A lone phenylalanine stands out among the lysines, arginine and asparagines of a largely helical site on valine--tRNA ligase from an unclassified Mesorhizobium. The binder is an 85-residue miniprotein that lays its β-sheet against this surface. Every structure and effect reported here rests on computational prediction rather than measurement.

The target, possibly a single domain of the enzyme, is: MARVEAISLLDAAPREPPKSSSTRQRICLALGSLIDLSAEKARLEKAIAKTEQEIARIAGKLSNEKFVANANPDLVAAERERLGELEGQNARLKIALARICVAG

The starting design is: SYTIEEVLKLLDNFDLGKNGIVMITVSKDDDDPTIYVDFPNKKGDIKEVRIPIEGKSEEEIKEIVKKIIEKAESLGVEVIVNIIP

Predicted starting complex, target first:
Amino acid sequence: MARVEAISLLDAAPREPPKSSSTRQRICLALGSLIDLSAEKARLEKAIAKTEQEIARIAGKLSNEKFVANANPDLVAAERERLGELEGQNARLKIALARICVAG
Amino acid sequence: SYTIEEVLKLLDNFDLGKNGIVMITVSKDDDDPTIYVDFPNKKGDIKEVRIPIEGKSEEEIKEIVKKIIEKAESLGVEVIVNIIP
């Protein structure tokens, strides 16, 4: 338990600036030796898959010209805005997943 | 969430208009697999209903989609099917 945690910190050797970001990542890795990283990885993969499915659903609606033509323009604009929000969320989830894979 | 029977009744009673459209989206998300049915009224207001499909076989899912397609065709409206893995 505790001995593996110290080794994990050494395996995640310090990276250069911004130091506050690197320091926080190492603190998370120390806690991660007490947490099942494979479970957290699986959680992120599932969230990414769910987000990508919602993106595909909304994009599918917006790509159909007849569906869009039959919809209120304000509702179409809201769907386009939500699509952009989901794409940003997906990007952030993928960054989080990449950080776990590096630490793992 | 709606049963297939409730969706068919909604389509019968919804003001889709002569040139209306119904979009069926099949989402096989393992956590919450769902069929979405979206249909604008004449004013462009979109009704979206959700049919949970957790635990349903591929054949059961196909039958649900078939029933919605048949209902929409009987109403004279276009149907679009979008399947998401």
């Amino acid at each position: 338990m505790a001995r593996v945690e110290a080794i994990s910190l050494l395996d995640a050797a310090p990276r250069e600036p911004p130091k506050s970001s690197s320091t926080r990542q190492r603190i998370c890795l120390a806690l991660g030796s007490l947490i099942d990283l494979s479970a957290e990885k699986a959680r992120l993969e599932k969230a990414i898959a769910k987000t990508e499915q919602e993106i595909a659903r909304i994009a599918g609606k917006l790509s159909n010209e007849k569906f869009v033509a039959n919809a209120n323009p304000d509702l179409v604009a809201a769907e386009r805005e939500r699509l952009g929000e989901l794409e940003g969320q997906n990007a952030r989830l993928k960054i989080a997943l990449a950080r776990i894979c590096v630490a793992g | 969430s709606y049963t297939i029977e409730e969706v068919l009744k909604l389509l019968d009673n919804f003001d889709l208009g002569k040139n209306g459209i119904v979009m069926i989206t099949v989402s096989k998300d393992d956590d919450d697999p769902t069929i979405y049915v979206d249909f604008p009224n004449k004013k462009g207001d979109i009704k979206e209903v959700r049919i949970p499909i957790e635990g349903k076989s591929e054949e059961e899912i196909k039958e649900i989609v078939k029933k919605i397609i048949e209902k929409a065709e009987s109403l004279g409206v276009e149907v679009i099917v979008n399947i998401i893995p």

The phenylalanine, target F67, is surrounded by binder I21, M23, D38, P40 and I46. Nearby, binder T25, Y36 and I84 rest against target R57, while binder D31, D38, E48 and E78 form salt bridges with the site's basic side chains. Each mutant is made from, and compared with, the best design so far, called the incumbent. All mutations are in the binder.

## Mutant 1: K43T

With K43T, predicted binding holds steady. Lysine at this loop position only grazes target N72, as does threonine, so neither length nor charge seems to matter much. The starting design remains the incumbent.

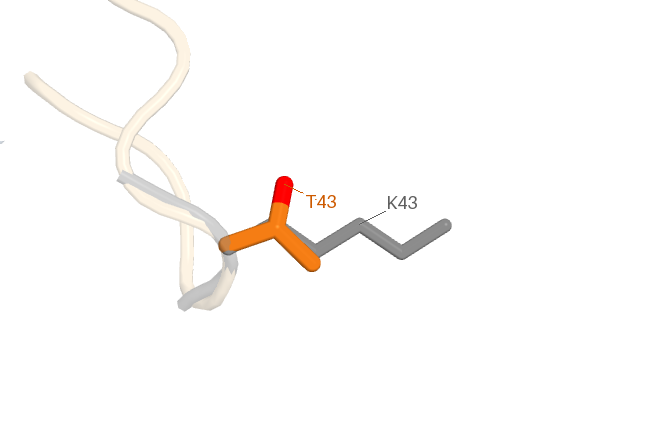
K43T is shown with the old side chain gray and the new one orange; target residues, blue in other close-ups, are too distant to be drawn. These views use one predicted model apiece and draw its polar contacts as dashes; the text counts only contacts that most of the models share.

## Mutant 2: E78P

In the event of E78P, affinity is expected to fall sharply. On strand 4, E78 lies against target K66 and forms a salt bridge with it, whereas the mutant cannot be placed reliably on the target. Proline removes both the charge and a backbone amide hydrogen, so a lost ion pair, a distorted strand or both may be responsible.

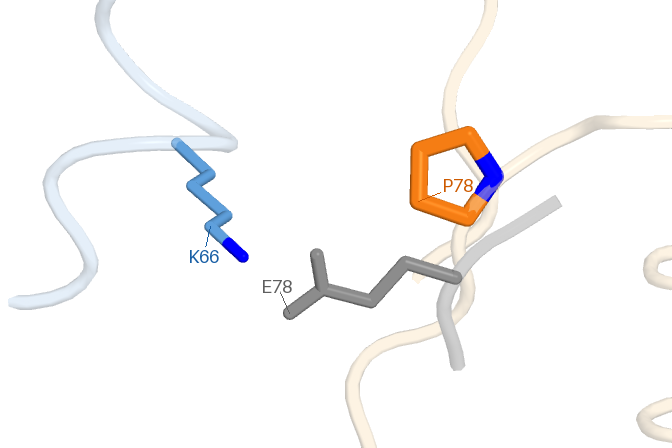
E78P is shown with target K66.

## Mutant 3: D38M

The D38M mutant is predicted to bind the target far worse. D38, on strand 2, pairs with target K61 and touches target F67; with methionine, no dependable bound arrangement emerges. Losing the salt bridge may contribute, although this result cannot separate the role of charge from that of side-chain shape.

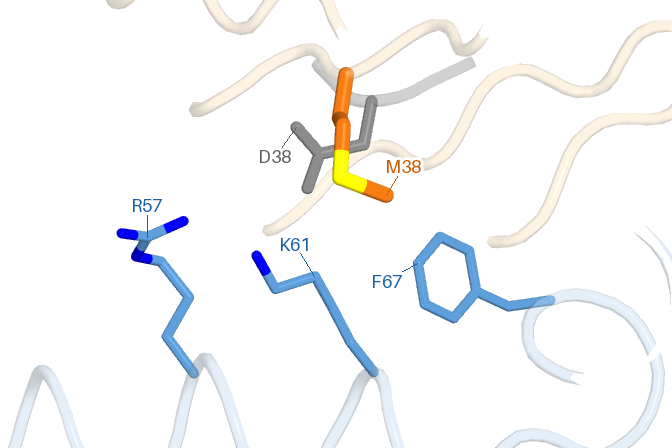
D38M appears beside target R57, K61 and F67.

## Mutant 4: D29F

With D29F, modelled binding is essentially unchanged. The loop aspartate makes only glancing contact with target Q53, and phenylalanine instead settles against target A49. This small nonpolar contact apparently brings no net benefit, and the mutation is not kept.

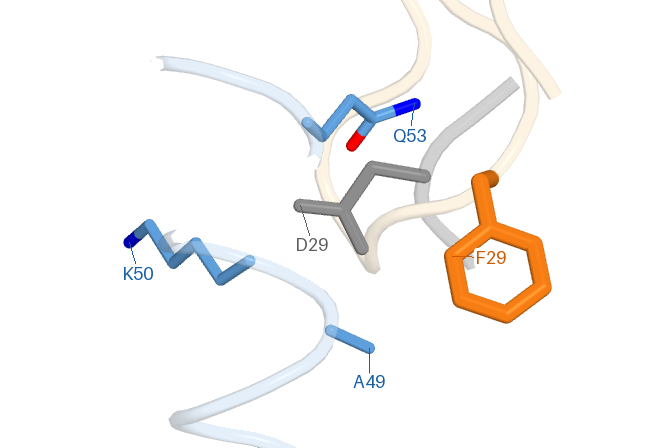
D29F is drawn with target A49, K50 and Q53.

## Mutant 5: I84H

Following I84H, affinity is expected to decrease. I84, on strand 4, fits against Q53, A56 and R57 of the target helix, but the histidine mutant's placement is uncertain. A flat, polar ring probably suits the alanine methyl and neighbouring methylene groups less well than an aliphatic side chain does.

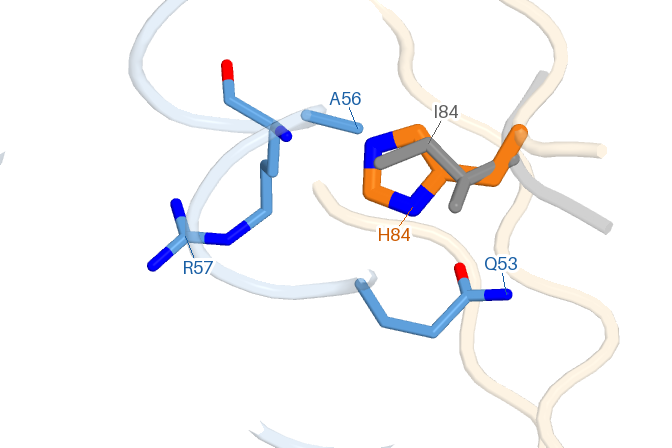
I84H is shown with target Q53, A56 and R57.

## Mutant 6: S27H

The S27H mutant binds the target worse in the prediction. Serine on strand 1 scarcely reaches target Q53, whereas histidine presses against it. The added contact does not explain the loss, though a bulky ring may be awkward to accommodate between sheet and helix.

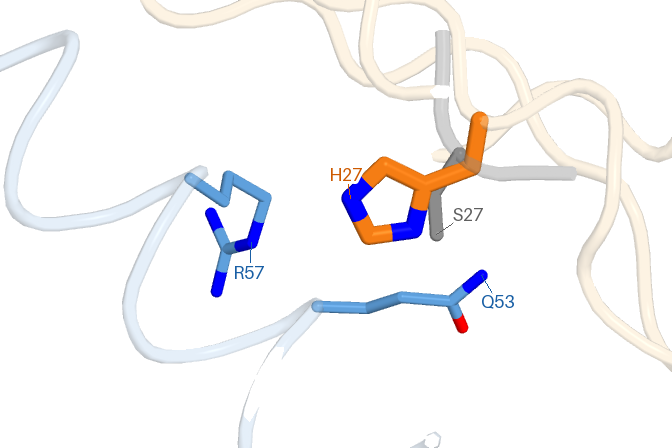
S27H appears alongside target Q53 and R57.

## Mutant 7: P85S

With P85S, computed binding stays level. The binder's last residue hydrogen-bonds to target Q53 through its backbone, and serine preserves that bond. An interaction made by the main chain plausibly leaves the side chain free to vary.

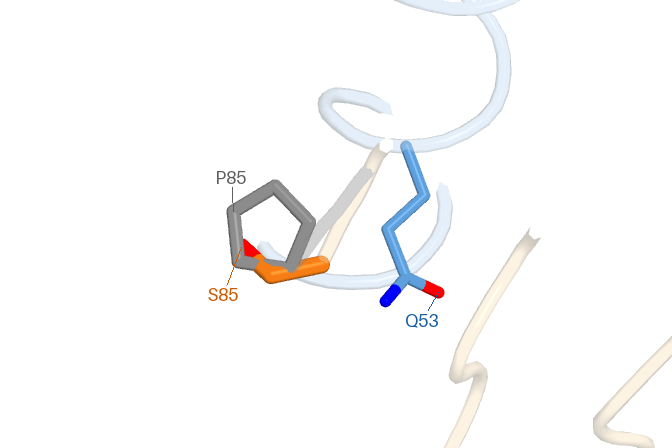
P85S is drawn with target Q53.

## Mutant 8: Y36M

In the event of Y36M, predicted affinity decreases. The tyrosine on strand 2 lies against target R57, and without it the complex has no well-defined geometry. Aromatic rings offer arginine a broad face and can make cation–π interactions, which flexible methionine would be unlikely to replace.

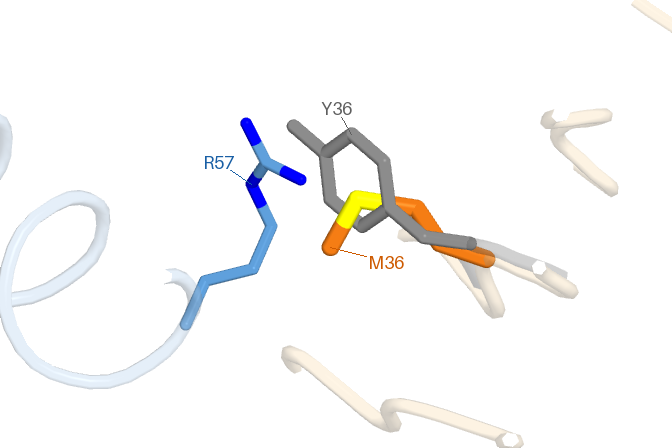
Y36M is shown beside target R57.

## Mutant 9: I21E

The I21E mutant is predicted to bind much more weakly. I21, on strand 1, contacts target K66, F67 and N70, while glutamate yields no trustworthy placement. Despite the nearby lysine, putting a carboxylate against the phenylalanine probably costs both hydrophobic packing and favourable contact with water.

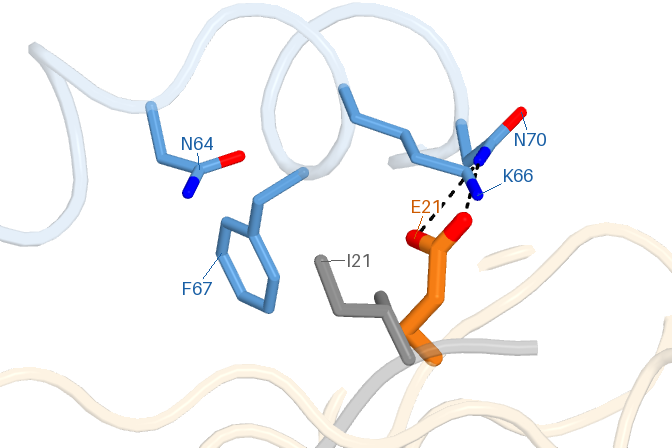
I21E appears with target N64, K66, F67 and N70.

## Mutant 10: I21L

With I21L, predicted binding holds steady. Leucine retains isoleucine's contacts with target F67 and N70 but gives up target K66. Set beside the glutamate result, this suggests that hydrophobic character matters more here than exact branching. The incumbent keeps isoleucine.

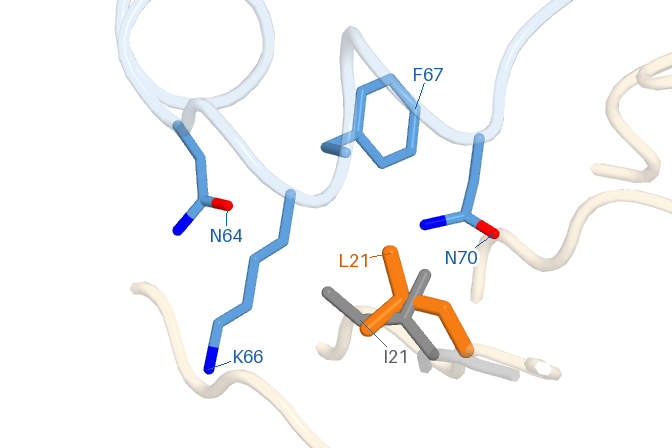
I21L is drawn with target N64, K66, F67 and N70.

## Mutant 11: D38F

Following D38F, affinity is expected to stay put. The salt bridges from binder D38 and E48 to target K61 disappear, but the ring lies against target R57, K61 and F67, and binder M23 now reaches target G60. Charge at position 38 is therefore dispensable in this setting: aromatic packing seems to compensate where methionine could not. The mutation is not carried forward.

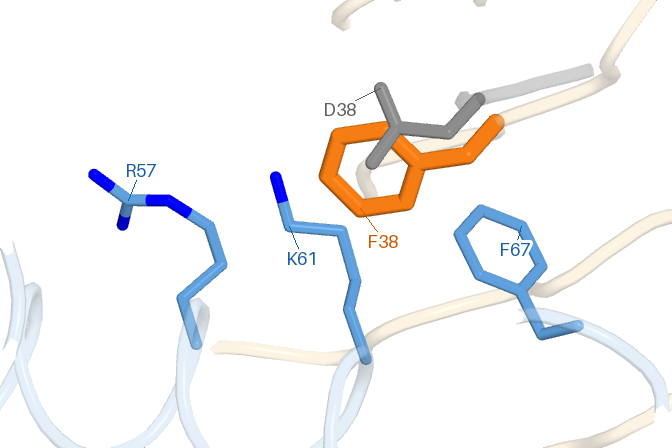
D38F is shown with target R57, K61 and F67.

## Mutant 12: P40V

The P40V mutant is modelled to bind about as well as the incumbent. Valine on strand 2 keeps proline's contacts with target F67 and N70 and adds A71. Elsewhere, binder D29 gains a salt bridge to target K50 and binder D38 settles against target K61, while binder I21 leaves target F67. These changes apparently balance, and proline stays.

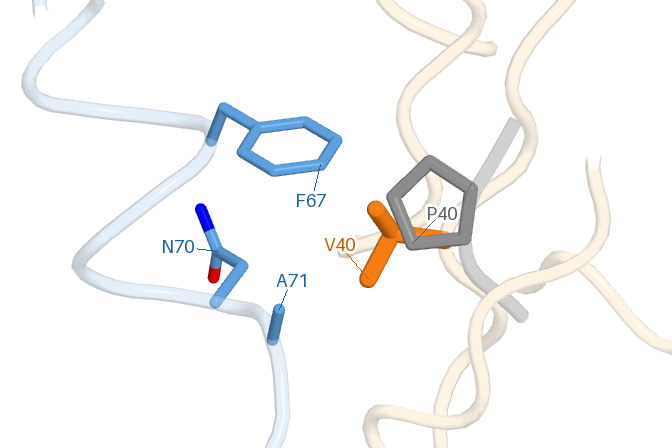
P40V appears beside target F67, N70 and A71.

## Mutant 13: I84E

With I84E, predicted binding weakens greatly. Isoleucine's fit against target Q53, A56 and R57 gives way to a complex that cannot be modelled with confidence. Although glutamate could in principle pair with the arginine, both polar replacements at this position point to a preference for nonpolar packing.

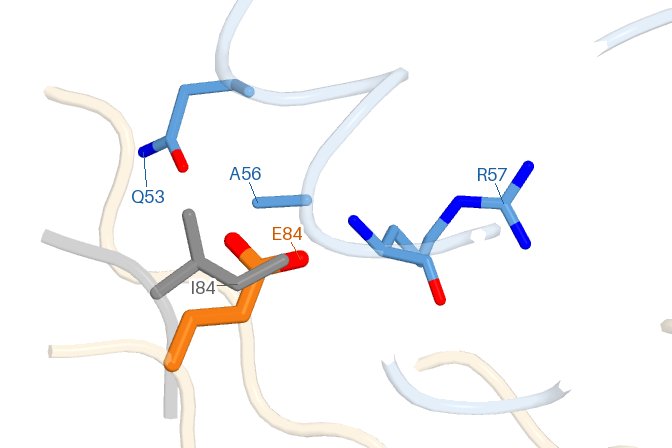
I84E is drawn with target Q53, A56 and R57.

## Mutant 14: I80F

In the event of I80F, affinity is expected to rise markedly. Isoleucine on strand 4 rests on target N64, yet phenylalanine only brushes G60 and N64. Binder D29 gains a salt bridge with target K50 and binder D38 packs against target K61, while packing is lost between binder I21 and target N70 and between binder D31 and target K46.

The contacts do not account for so large an improvement, especially as the same gains accompany P40V without benefit. The ring may alter how the sheet sits, but that is conjecture. The I80F mutant becomes the incumbent.

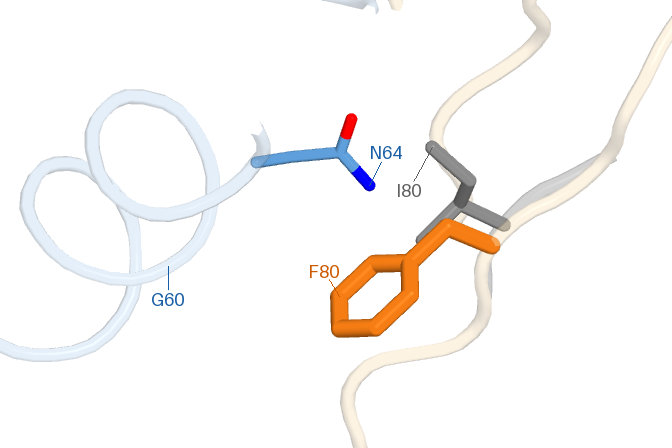
I80F is shown with target G60 and N64.

## Mutant 15: S27V

The S27V mutant is predicted to bind the target better. In the incumbent, S27 hydrogen-bonds to target Q53; valine packs against that residue instead, and binder D38 loses its contact with target F67. Being compact and well suited to strands, valine may fit where histidine did not, although the two are tested in different backgrounds. S27V joins I80F in the incumbent.

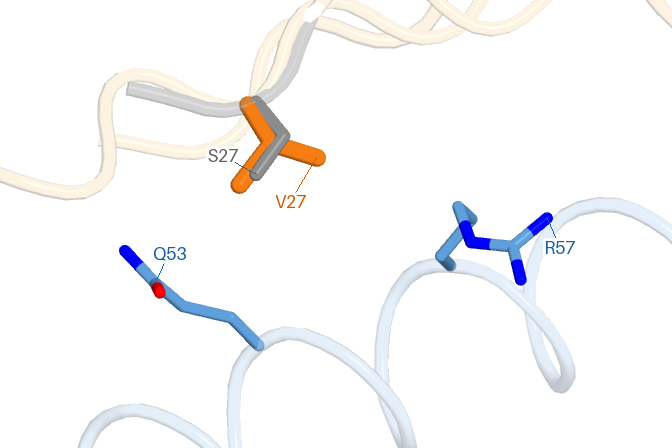
S27V appears alongside target Q53 and R57.

## Mutant 16: I46M

With I46M, modelled binding weakens. Isoleucine on strand 3 spans target F67, A71 and L75, whereas methionine touches only F67, and binder P40 also loses contact with that ring. Hydrophobicity alone seems insufficient, with the branched shape covering this patch better. The incumbent retains I46.

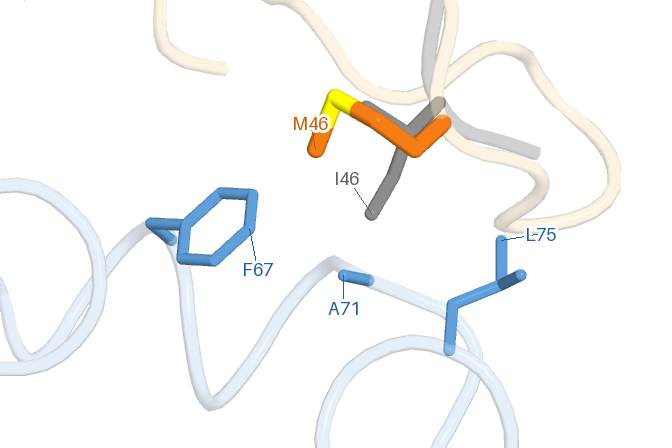
I46M is drawn with target F67, A71 and L75.

## Mutant 17: T25S

Following T25S, predicted affinity increases. Both residues lie against target R57 from strand 1, but with serine, binder D38 gains a salt bridge to that arginine. Removing a methyl group may give the arginine room to form this pair, apparently outweighing a new, potentially repulsive approach of binder E48 to target E79. T25S is carried forward with S27V and I80F.

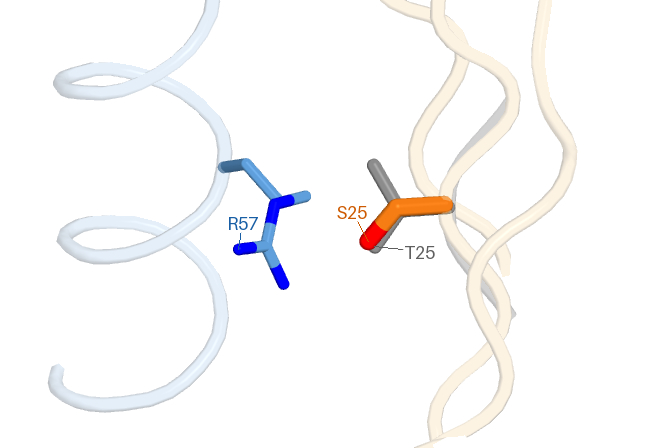
T25S is shown beside target R57.

## Mutant 18: N19E

The N19E mutant is computed to bind about the same. The loop keeps its backbone hydrogen bond to target N70, glutamate adds a salt bridge to target K66, and binder E48 no longer sits close to target E79. These changes bring no clear gain, perhaps because water screens the charges, and the incumbent is unchanged.

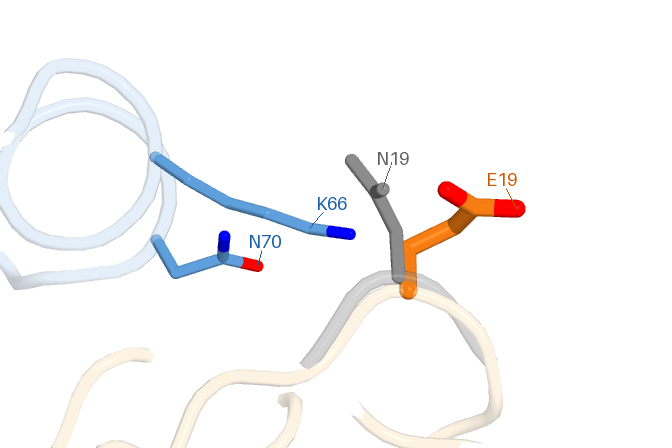
N19E appears with target K66 and N70.

## Mutant 19: I21V

With I21V, predicted binding holds steady. Valine preserves isoleucine's contacts with target K66 and F67, and binder F80 now rests on target N64. As with leucine, an alternative aliphatic side chain seems adequate without being better, so the mutation is not adopted.

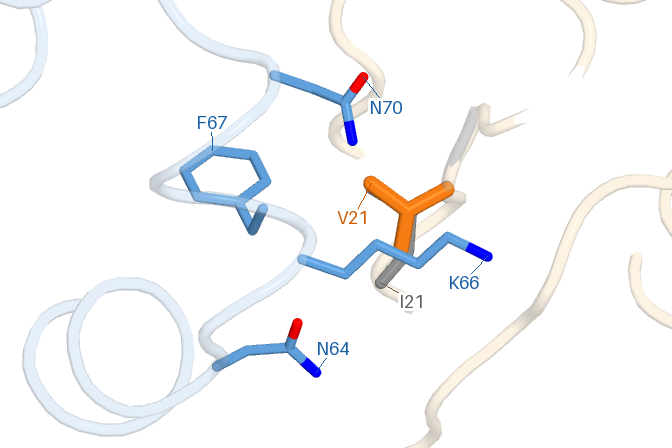
I21V is drawn with target N64, K66, F67 and N70.

## The resulting design and the site's preferences

The best design carries T25S, S27V and I80F. It is predicted to bind far better than the starting design, and its interface is modelled with confidence.

Its sequence is: SYTIEEVLKLLDNFDLGKNGIVMISVVKDDDDPTIYVDFPNKKGDIKEVRIPIEGKSEEEIKEIVKKIIEKAESLGVEVFVNIIP

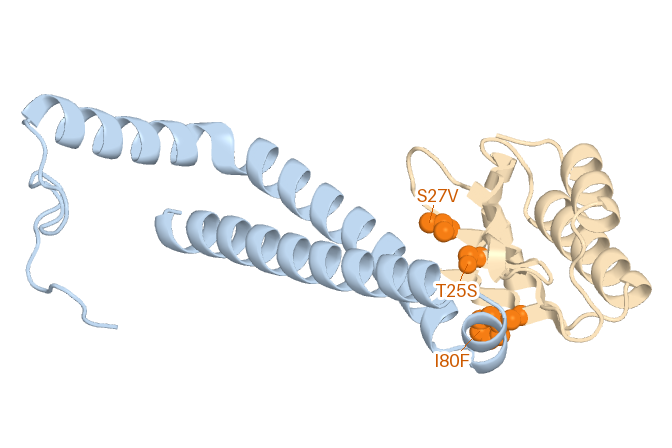
The whole final complex shows the target in pale blue and the binder in pale orange, with the side chains changed by T25S, S27V and I80F as orange spheres.

The predictions favour a sheet that encloses target F67 in nonpolar side chains at binder positions 21, 23, 40 and 46. Position 21 accepts isoleucine, leucine or valine, and position 40 proline or valine, while position 46 prefers isoleucine to methionine; M23 is untested. Along the target helix bearing Q53 and R57, they favour a small serine at binder position 25, a compact valine at 27, tyrosine at 36 and isoleucine at 84. Phenylalanine at binder position 80 gives the largest predicted gain, for reasons that remain unclear.

Acidic binder residues at 29, 31, 38, 48 and 78 complement the target's basic side chains, although phenylalanine serves about equally at 29 or 38 in the starting design, and an extra salt bridge need not help. The binder's loop positions 19, 43 and 85 tolerate the replacements tried. The predictions argue against glutamate at the packing positions 21 and 84, histidine at 27 or 84, proline in the strand at 78, and methionine in place of Y36, D38 or I46.